Designing a nanobody against a response regulator receiver protein

The target is a response regulator receiver protein from Chloroflexota, possibly a single domain of it: MSRPKILIVDDNPVALSLMRDTLELEESYEVLTTSDPREVLQLCREQLPDLVLMDLQMPKMDGYEVTRRLKADARTRDIPVVALTASRLSVEDMGRAMEAGCAGYLQKPVPRSLLLEAVQRYLRRQTTR

The starting nanobody, numbered sequentially along its chain: QVQLVESGGGLVQAGGSLRLSCAASGFTYTIDIMAWYRQAPGKEREWVAAIQVILDTTKYADSVKGRFTISRDNAKNTVYLQMNSLKPEDTAVYYCYVNSGRNYWGQGTQVTVSA

In silico complex, binder last:
Amino acid sequence: MSRPKILIVDDNPVALSLMRDTLELEESYEVLTTSDPREVLQLCREQLPDLVLMDLQMPKMDGYEVTRRLKADARTRDIPVVALTASRLSVEDMGRAMEAGCAGYLQKPVPRSLLLEAVQRYLRRQTTR
Amino acid sequence: QVQLVESGGGLVQAGGSLRLSCAASGFTYTIDIMAWYRQAPGKEREWVAAIQVILDTTKYADSVKGRFTISRDNAKNTVYLQMNSLKPEDTAVYYCYVNSGRNYWGQGTQVTVSA
């Protein structure tokens, strides 16, 4: 079976490349990337990633709206979405991320060790029985 | 079934302290985030403090940094909000929030800070 799939959504190509390269060096993950928030819903429906890392502040379609749409669709709503946030968030921005259904948040720039730890922990989430 | 039971609200004079509690039970999935929001009359609900349970980190709204402390009891899935140096501007209904695959909200507890 395939490696866990991780989708990274960020319109900053340097940040995207760095996160992709970090995760790919582990050789444990299949990494998908996009800089176009309009592609995210279709990619999630078609590829069913196990985790989405989502930049909330993108032009054209904000990451809050994309997250709400993922959570409204039965095919994708169980995919955890972790927000990538700017260094300083207003009360409105953080609250909107949680209300949109984000399972967590990471402040950019995300250090390599934190990125690896977060991915492992969010992929290991389980139902409590 | 999911239950969020809030307590600790009330009336306090400015400069005083209150401690809110929210006991969370009935979840079938890992709890990802525990948080407190508040809503003052005529205003939109706003985030106050949150714990990212998976990573065990906290974050605060600027308006409460240094005055409020969020914490949790790992064994009991209970989240607390210690509110010190309270101001009349902190008057609001405070809501417990939990993310566990879905968003869950408490019914709210009133905090009133008199001048």
């Amino acid at each position: 079976m395939s490696r866990p799939k991780i989708l990274i959504v960020d319109d900053n190509p340097v940040a995207l490349s760095l996160m992709r390269d970090t995760l790919e060096l582990e050789e444990s993950y299949e990494v998908l990337t996009t800089s176009d928030p309009r592609e995210v819903l279709q990619l999630c429906r078609e590829q069913l990633p196990d985790l989405v890392l989502m930049d909330l502040q993108m032009p054209k379609m904000d990451g809050y709206e994309v997250t709400r749409r993922l959570k409204a669709d039965a095919r994708t709503r169980d995919i955890p979405v972790v927000a990538l946030t700017a260094s300083r968030l207003s009360v409105e921005d953080m609250g909107r991320a949680m209300e949109a259904g984000c399972a967590g948040y990471l402040q950019k720039p995300v250090p390599r060790s934190l990125l690896l730890e977060a991915v492992q922990r969010y992929l290991r989430r389980q139902t409590t029985r | 079934q999911v239950q969020l039971v809030e307590s600790g609200g009330g009336l306090v004079q400015a400069g005083g302290s209150l401690r809110l509690s929210c006991a969370a039970s009935g979840f079938t999935y890992t709890i990802d985030i525990m948080a407190w929001y508040r809503q003052a009359p005529g205003k939109e609900r706003e985030w106050v403090a949150a714990i990212q349970v998976i990573l065990d980190t906290t974050k605060y709204a600027d308006s409460v940094k240094g005055r409020f402390t969020i914490s949790r009891d790992n064994a009991k899935n209970t989240v607390y909000l210690q509110m010190n140096s309270l101001k009349p501007e902190d008057t609001a209904v405070y809501y417990c929030y939990v993310n566990s695959g879905r968003n869950y909200w408490g019914q709210g507890t009133q905090v009133t800070v008199s001048a």

All structures here are predicted, and every statement about binding is computed from their interfaces rather than measured.

Problem: The nanobody's Ile33 (CDR1) rests on target Met98, Ala103 and Tyr105, its Leu55 (CDR2) on Ala118 and Tyr122, and its Asn103 (CDR3) hydrogen-bonds to the backbone of Met98 and Glu99. What do I33F, L55F and N103D do?

Solution: Predicted binding is far weaker, and no reliable pose emerges. The rings may crowd the interface, or the aspartate may repel target Glu99. The starting design remains the current lead.

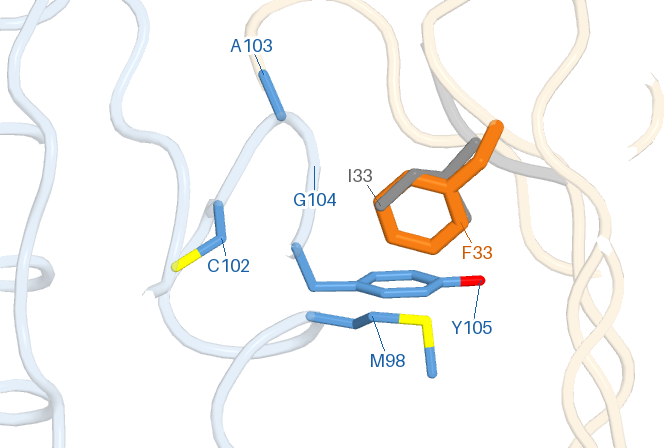
I33F near target Met98, Ala103 and Tyr105, overlaid on the earlier pose, with the old side chain gray, the new one orange and target residues blue. Each close-up shows one of several predicted models, with close polar atoms joined by dashes; some don't hold up in repeat predictions, and the text doesn't count them.

Problem: Binder Gln52 (CDR2) touches target Gly104 and hydrogen-bonds to Tyr122 and the Tyr105 backbone. Binder Asn99 (CDR3) bonds to the target backbone at Gly101 and Cys102. How do Q52E, N99F and N103S fare?

Solution: The variant scores far below the current lead and cannot be placed with confidence. Glutamate and phenylalanine lack the amides' hydrogen-bond donors, a possible cause.

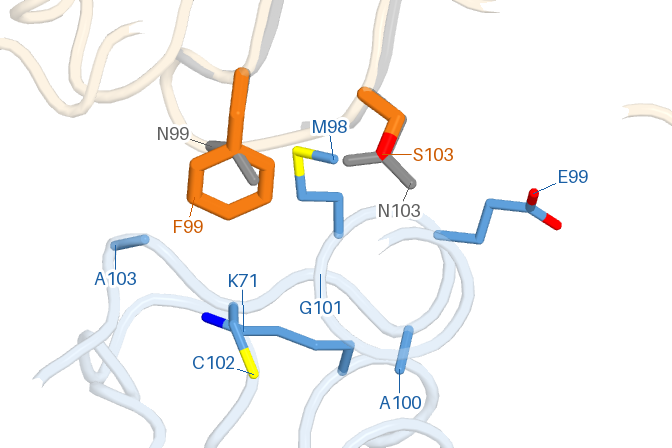
N99F and N103S near target Met98 through Ala103, overlaid on the earlier pose.

Problem: Between those backbone-binding asparagines, the nanobody's Gly101 grazes target Arg125. What follows from N99R, G101R and N103T?

Solution: Predicted affinity falls sharply, again without a dependable pose. Two added arginines may sit poorly near target Arg77 and Arg125.

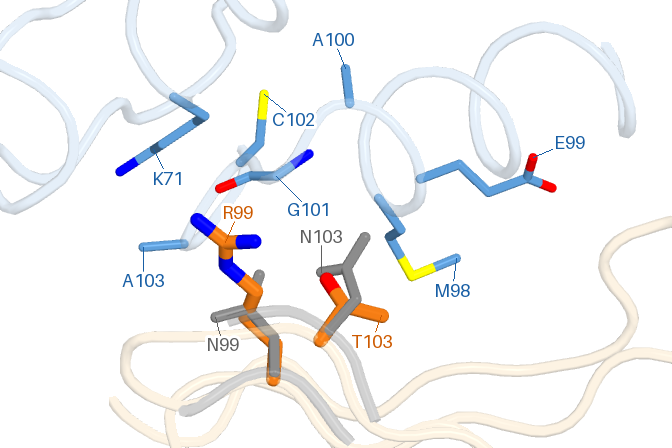
N99R and N103T near target Met98 through Ala103, overlaid on the earlier pose.

Problem: Binder Ile51 and Thr57 (CDR2) only brush target Tyr105. What happens when I51V and T57I accompany N103S, which replaces a backbone-bonding asparagine?

Solution: This step is predicted to destabilize the complex. Val51 and Ile57 make no lasting contact, Ser103 hardly reaches target Met98 and Glu99, and binder Gln52 loses its bond to Tyr122. The missing hydrogen bonds may explain the decline.

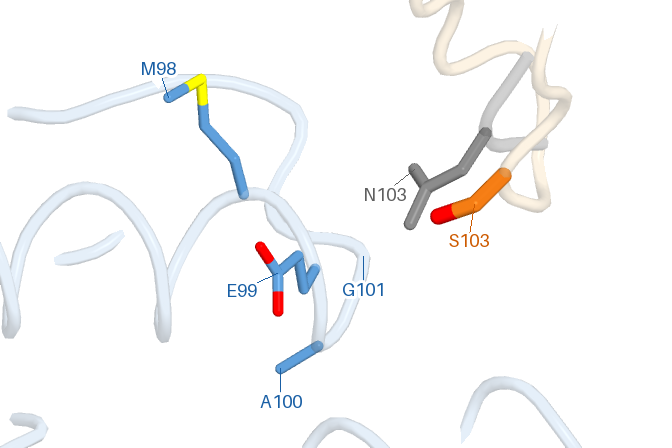
N103S beside target Met98 and Glu99.

Problem: The nanobody's Ala50 (CDR2) lies against target Met98. What does A50L do?

Solution: Predicted binding is stronger, and this variant becomes the current lead. Leu50 reaches both Met94 and Met98, probably covering greasy helix surface that alanine leaves open. The gain comes despite lost CDR1 contacts with target Gln126 through Thr128.

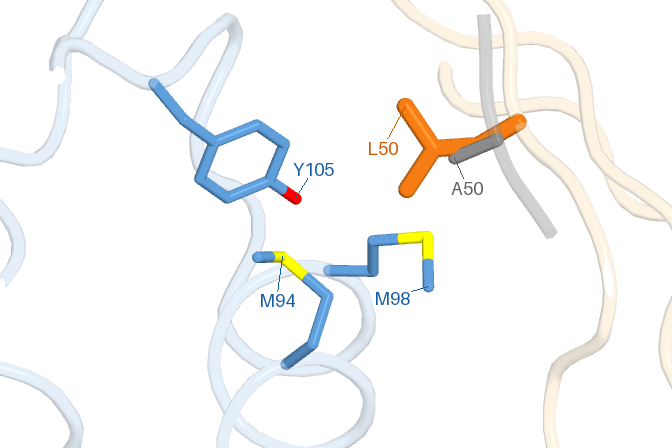
A50L beside target Met94, Met98 and Tyr105.

Problem: Binder Ile54 (CDR2) touches target Arg121, Tyr122 and Arg125, its backbone bonding to Arg121. Binder Asn99 now just skims target Gly101 and Cys102, and binder Gly101 skims Arg77. How do I54W, N99Y and G101E compare?

Solution: They score far below the current lead. Trp54 spreads toward target Glu117 and Ala118, Tyr99 lies along the Gly101 loop, and Glu101 forms a salt bridge with Arg125. However, the Arg121 bond disappears and binder Asp32 and Ile33 leave Ala103, suggesting that the added bulk unseats existing contacts.

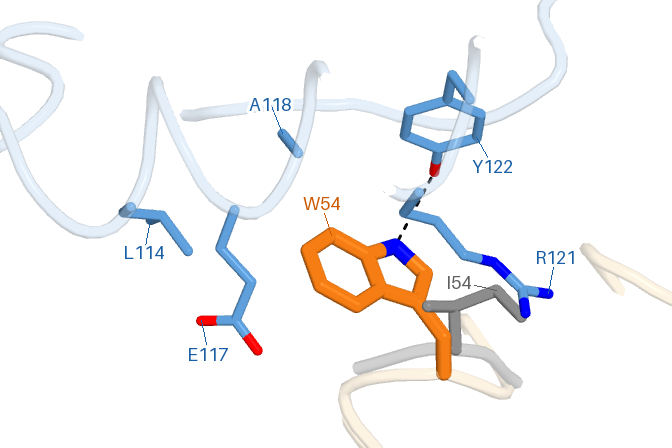
I54W near target Glu117, Ala118, Arg121 and Tyr122, with the old binder overlaid on the new pose.

Problem: Binder Tyr29 (CDR1) has no stable partner, Ile54 holds target Arg121, and Asn103 touches Glu99 and bonds to its backbone. What comes of Y29V, I54V and N103I?

Solution: Predicted affinity rises, and all three replacements enter the current lead. Val29 meets target Thr127 and Thr128, Val54 keeps the Arg121 bond and Tyr122 contact, and Ile103 leans on Glu99 without a hydrogen bond. Compact hydrophobic side chains may fit well here, but this step cannot apportion the credit.

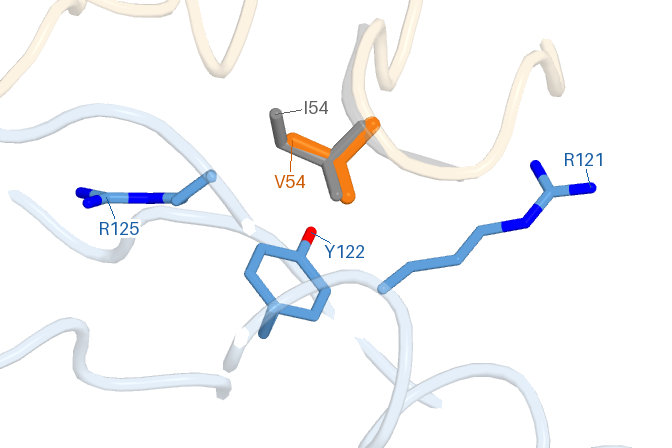
I54V beside target Arg121, Tyr122 and Arg125.

Problem: With binder Val29 against target Thr127 and Thr128, what does the reversal V29Y do?

Solution: Predicted binding is essentially unchanged, so valine stays. Tyrosine touches both threonines and also Arg129. The previous gain therefore probably comes from binder position 54, 103 or both.

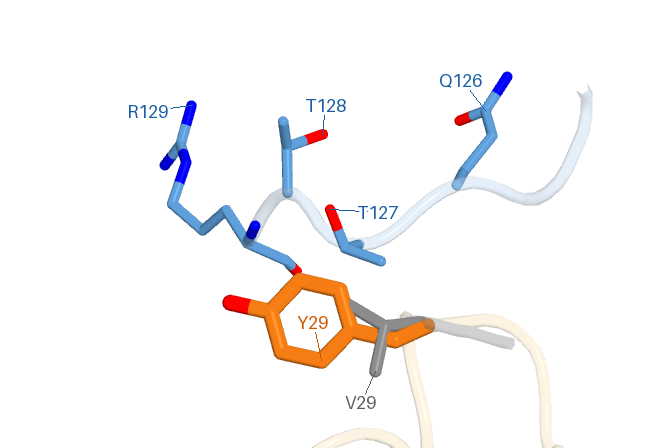
V29Y beside target Thr127, Thr128 and Arg129.

Problem: Binder Asp32 (CDR1) touches target Ala103 and forms a salt bridge with Arg125, Leu55 covers Ala118 and Tyr122, and Lys59 (CDR2) rests on Met94 and Tyr105. What about D32E, L55A and K59L?

Solution: The trio is predicted to destabilize the complex greatly. Glu32 pairs with target Arg121 instead, Ala55 merely grazes Leu114, and Leu59 keeps only Met94. The moved salt bridge and lost helix packing are both plausible causes.

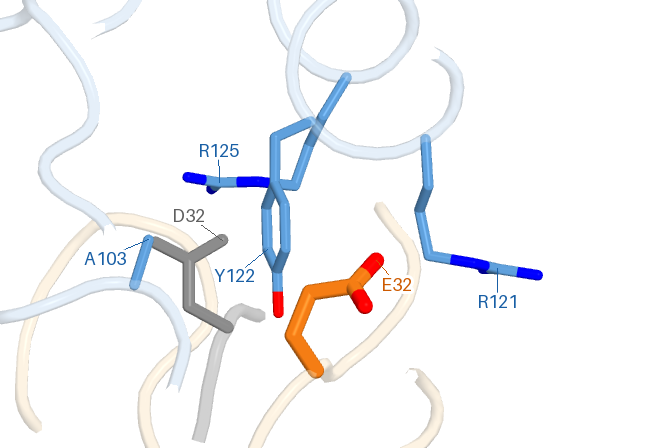
D32E near target Arg121, Tyr122 and Arg125.

Problem: Binder Val29 touches target Thr127 and Thr128, Ile33 now only Ala103, and Lys59 both Met94 and Tyr105. How do V29H, I33M and K59M perform?

Solution: They score about level with the current lead and are not kept. His29 finds no regular partner, Met33 shifts to target Met98, and Met59 retains Met94. These positions seem tolerant, though opposing effects could cancel.

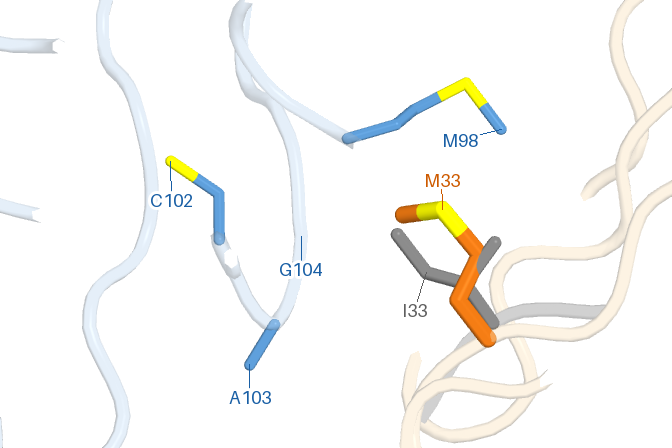
I33M near target Met98 and Ala103.

Problem: Binder Leu55 sits on target Ala118 and Tyr122. What does L55F do alone?

Solution: Predicted affinity falls. The ring touches target Leu114, Glu117, Ala118 and Arg121 but leaves Tyr122, while binder Gln52 loses Gly104. Leucine's fit against Tyr122 appears to matter more than wider coverage.

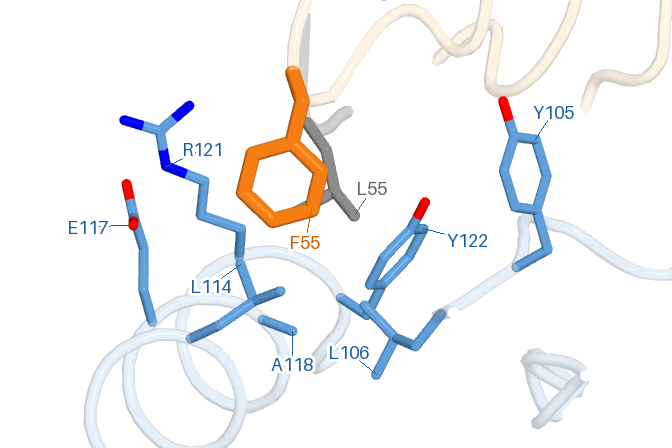
L55F near target Leu114, Glu117, Ala118, Arg121 and Tyr122.

Problem: Binder Gln52 bonds to the target backbone at Tyr105, Asn99 does so at Gly101 and Cys102, and Ile103 touches Glu99. What results from Q52R, N99Y and I103Y?

Solution: Predicted binding is much weaker, with no trustworthy pose. These larger side chains may not fit where the nanobody approaches the target backbone closely.

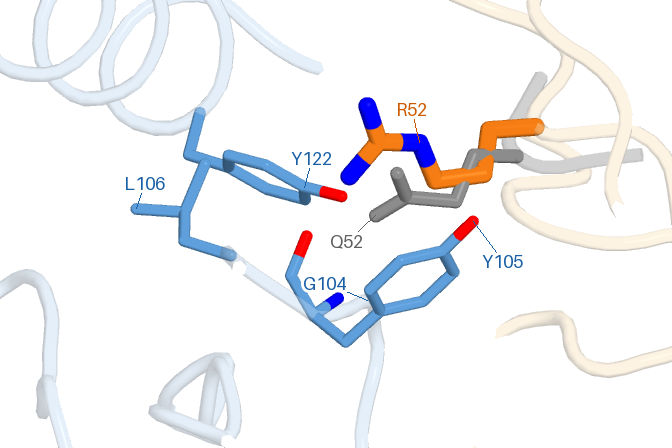
Q52R near target Gly104, Tyr105 and Tyr122, overlaid on the earlier pose.

Problem: Binder Ile103 lies against target Glu99. What is the effect of I103V?

Solution: It scores below the current lead. Val103 only brushes target Met98 and Gly101, and framework Tyr37 of the nanobody loses its bond to Glu99. Isoleucine's extra carbon probably supplies the reach needed to meet that glutamate.

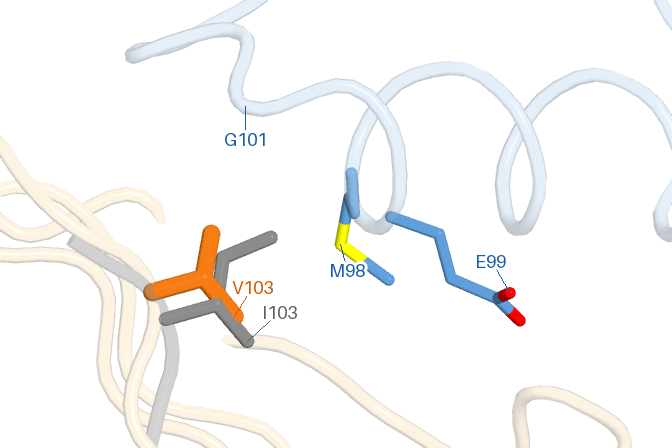
I103V near target Met98, Glu99 and Gly101.

Problem: Binder Val54 contacts target Arg121 and Tyr122, with a backbone bond to the arginine. How does V54W fare?

Solution: The replacement is predicted to destabilize the complex. Tryptophan adds target Glu117 and Ala118 and a hydrogen bond to Tyr122, yet again loses the Arg121 bond. Its bulk likely shifts the loop from a better position.

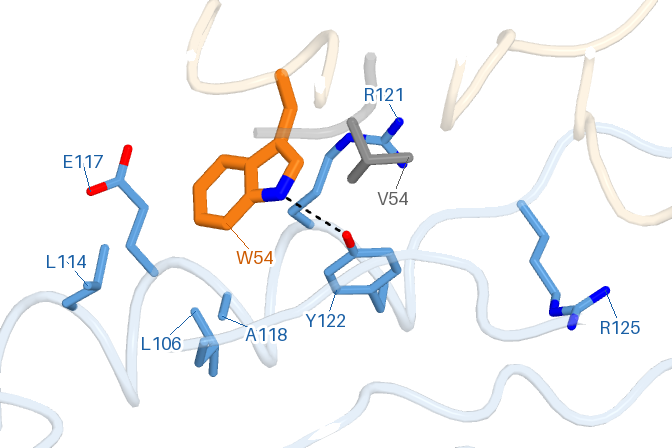
V54W near target Glu117, Ala118, Arg121 and Tyr122.

Problem: Binder Thr30 (CDR1) touches target Arg125 and bonds to the Gln126 backbone, Tyr97 (CDR3) contacts Met98 and bonds to its backbone, and Gly101 grazes Lys71 and Arg77. What do T30F, Y97P and G101R bring?

Solution: Predicted affinity drops, and the pose moves. Phe30 turns to target Arg121 and Tyr122, Pro97 scarcely meets Met98, and Arg101 pairs with Asp78. That new salt bridge apparently cannot offset the lost backbone bonds and the broken bridge from binder Asp32 to Arg125.

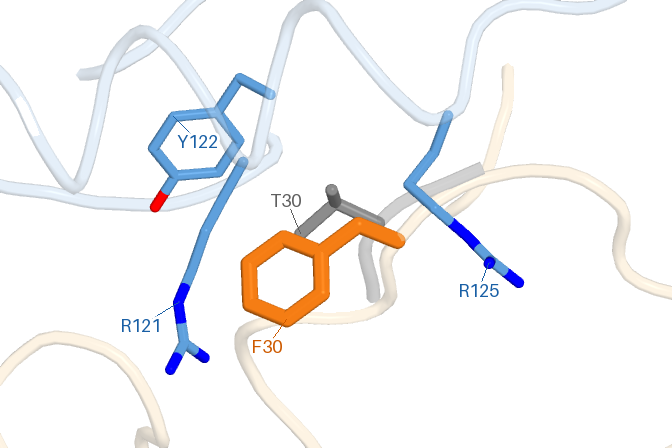
T30F near target Arg121, Tyr122 and Arg125, with the old binder overlaid on the new pose.

The best design carries Y29V, A50L, I54V and N103I, and scores far above the start with a confidently predicted interface: QVQLVESGGGLVQAGGSLRLSCAASGFTVTIDIMAWYRQAPGKEREWVALIQVVLDTTKYADSVKGRFTISRDNAKNTVYLQMNSLKPEDTAVYYCYVNSGRIYWGQGTQVTVSA

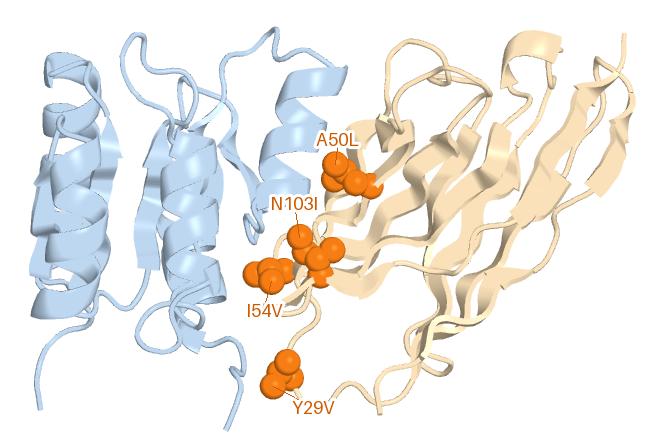
The final complex, with the target pale blue, the nanobody pale orange and side chains that differ from the start as orange spheres.

The predictions favor medium-sized aliphatic side chains against this target's helices. Leu50 joins the nanobody's framework Trp47 over target Met94 and Met98, while Tyr37 and Tyr97 also cover Met98. Val54 and Leu55 fit the Ala118, Arg121 and Tyr122 patch, and Ile103 reaches Glu99.

They also favor keeping the nanobody's polar anchors: Thr30, Gln52 and Asn99 for the target backbone, and Asp32 for Arg125. The evidence is weaker here, since these change only alongside other replacements. Binder position 29 is permissive, and 33 and 59 appear to accept methionine. In these models, the things to avoid are tryptophan at 54, phenylalanine at 55, shortening Ile103, and trading backbone hydrogen bonds for bulk or extra charge.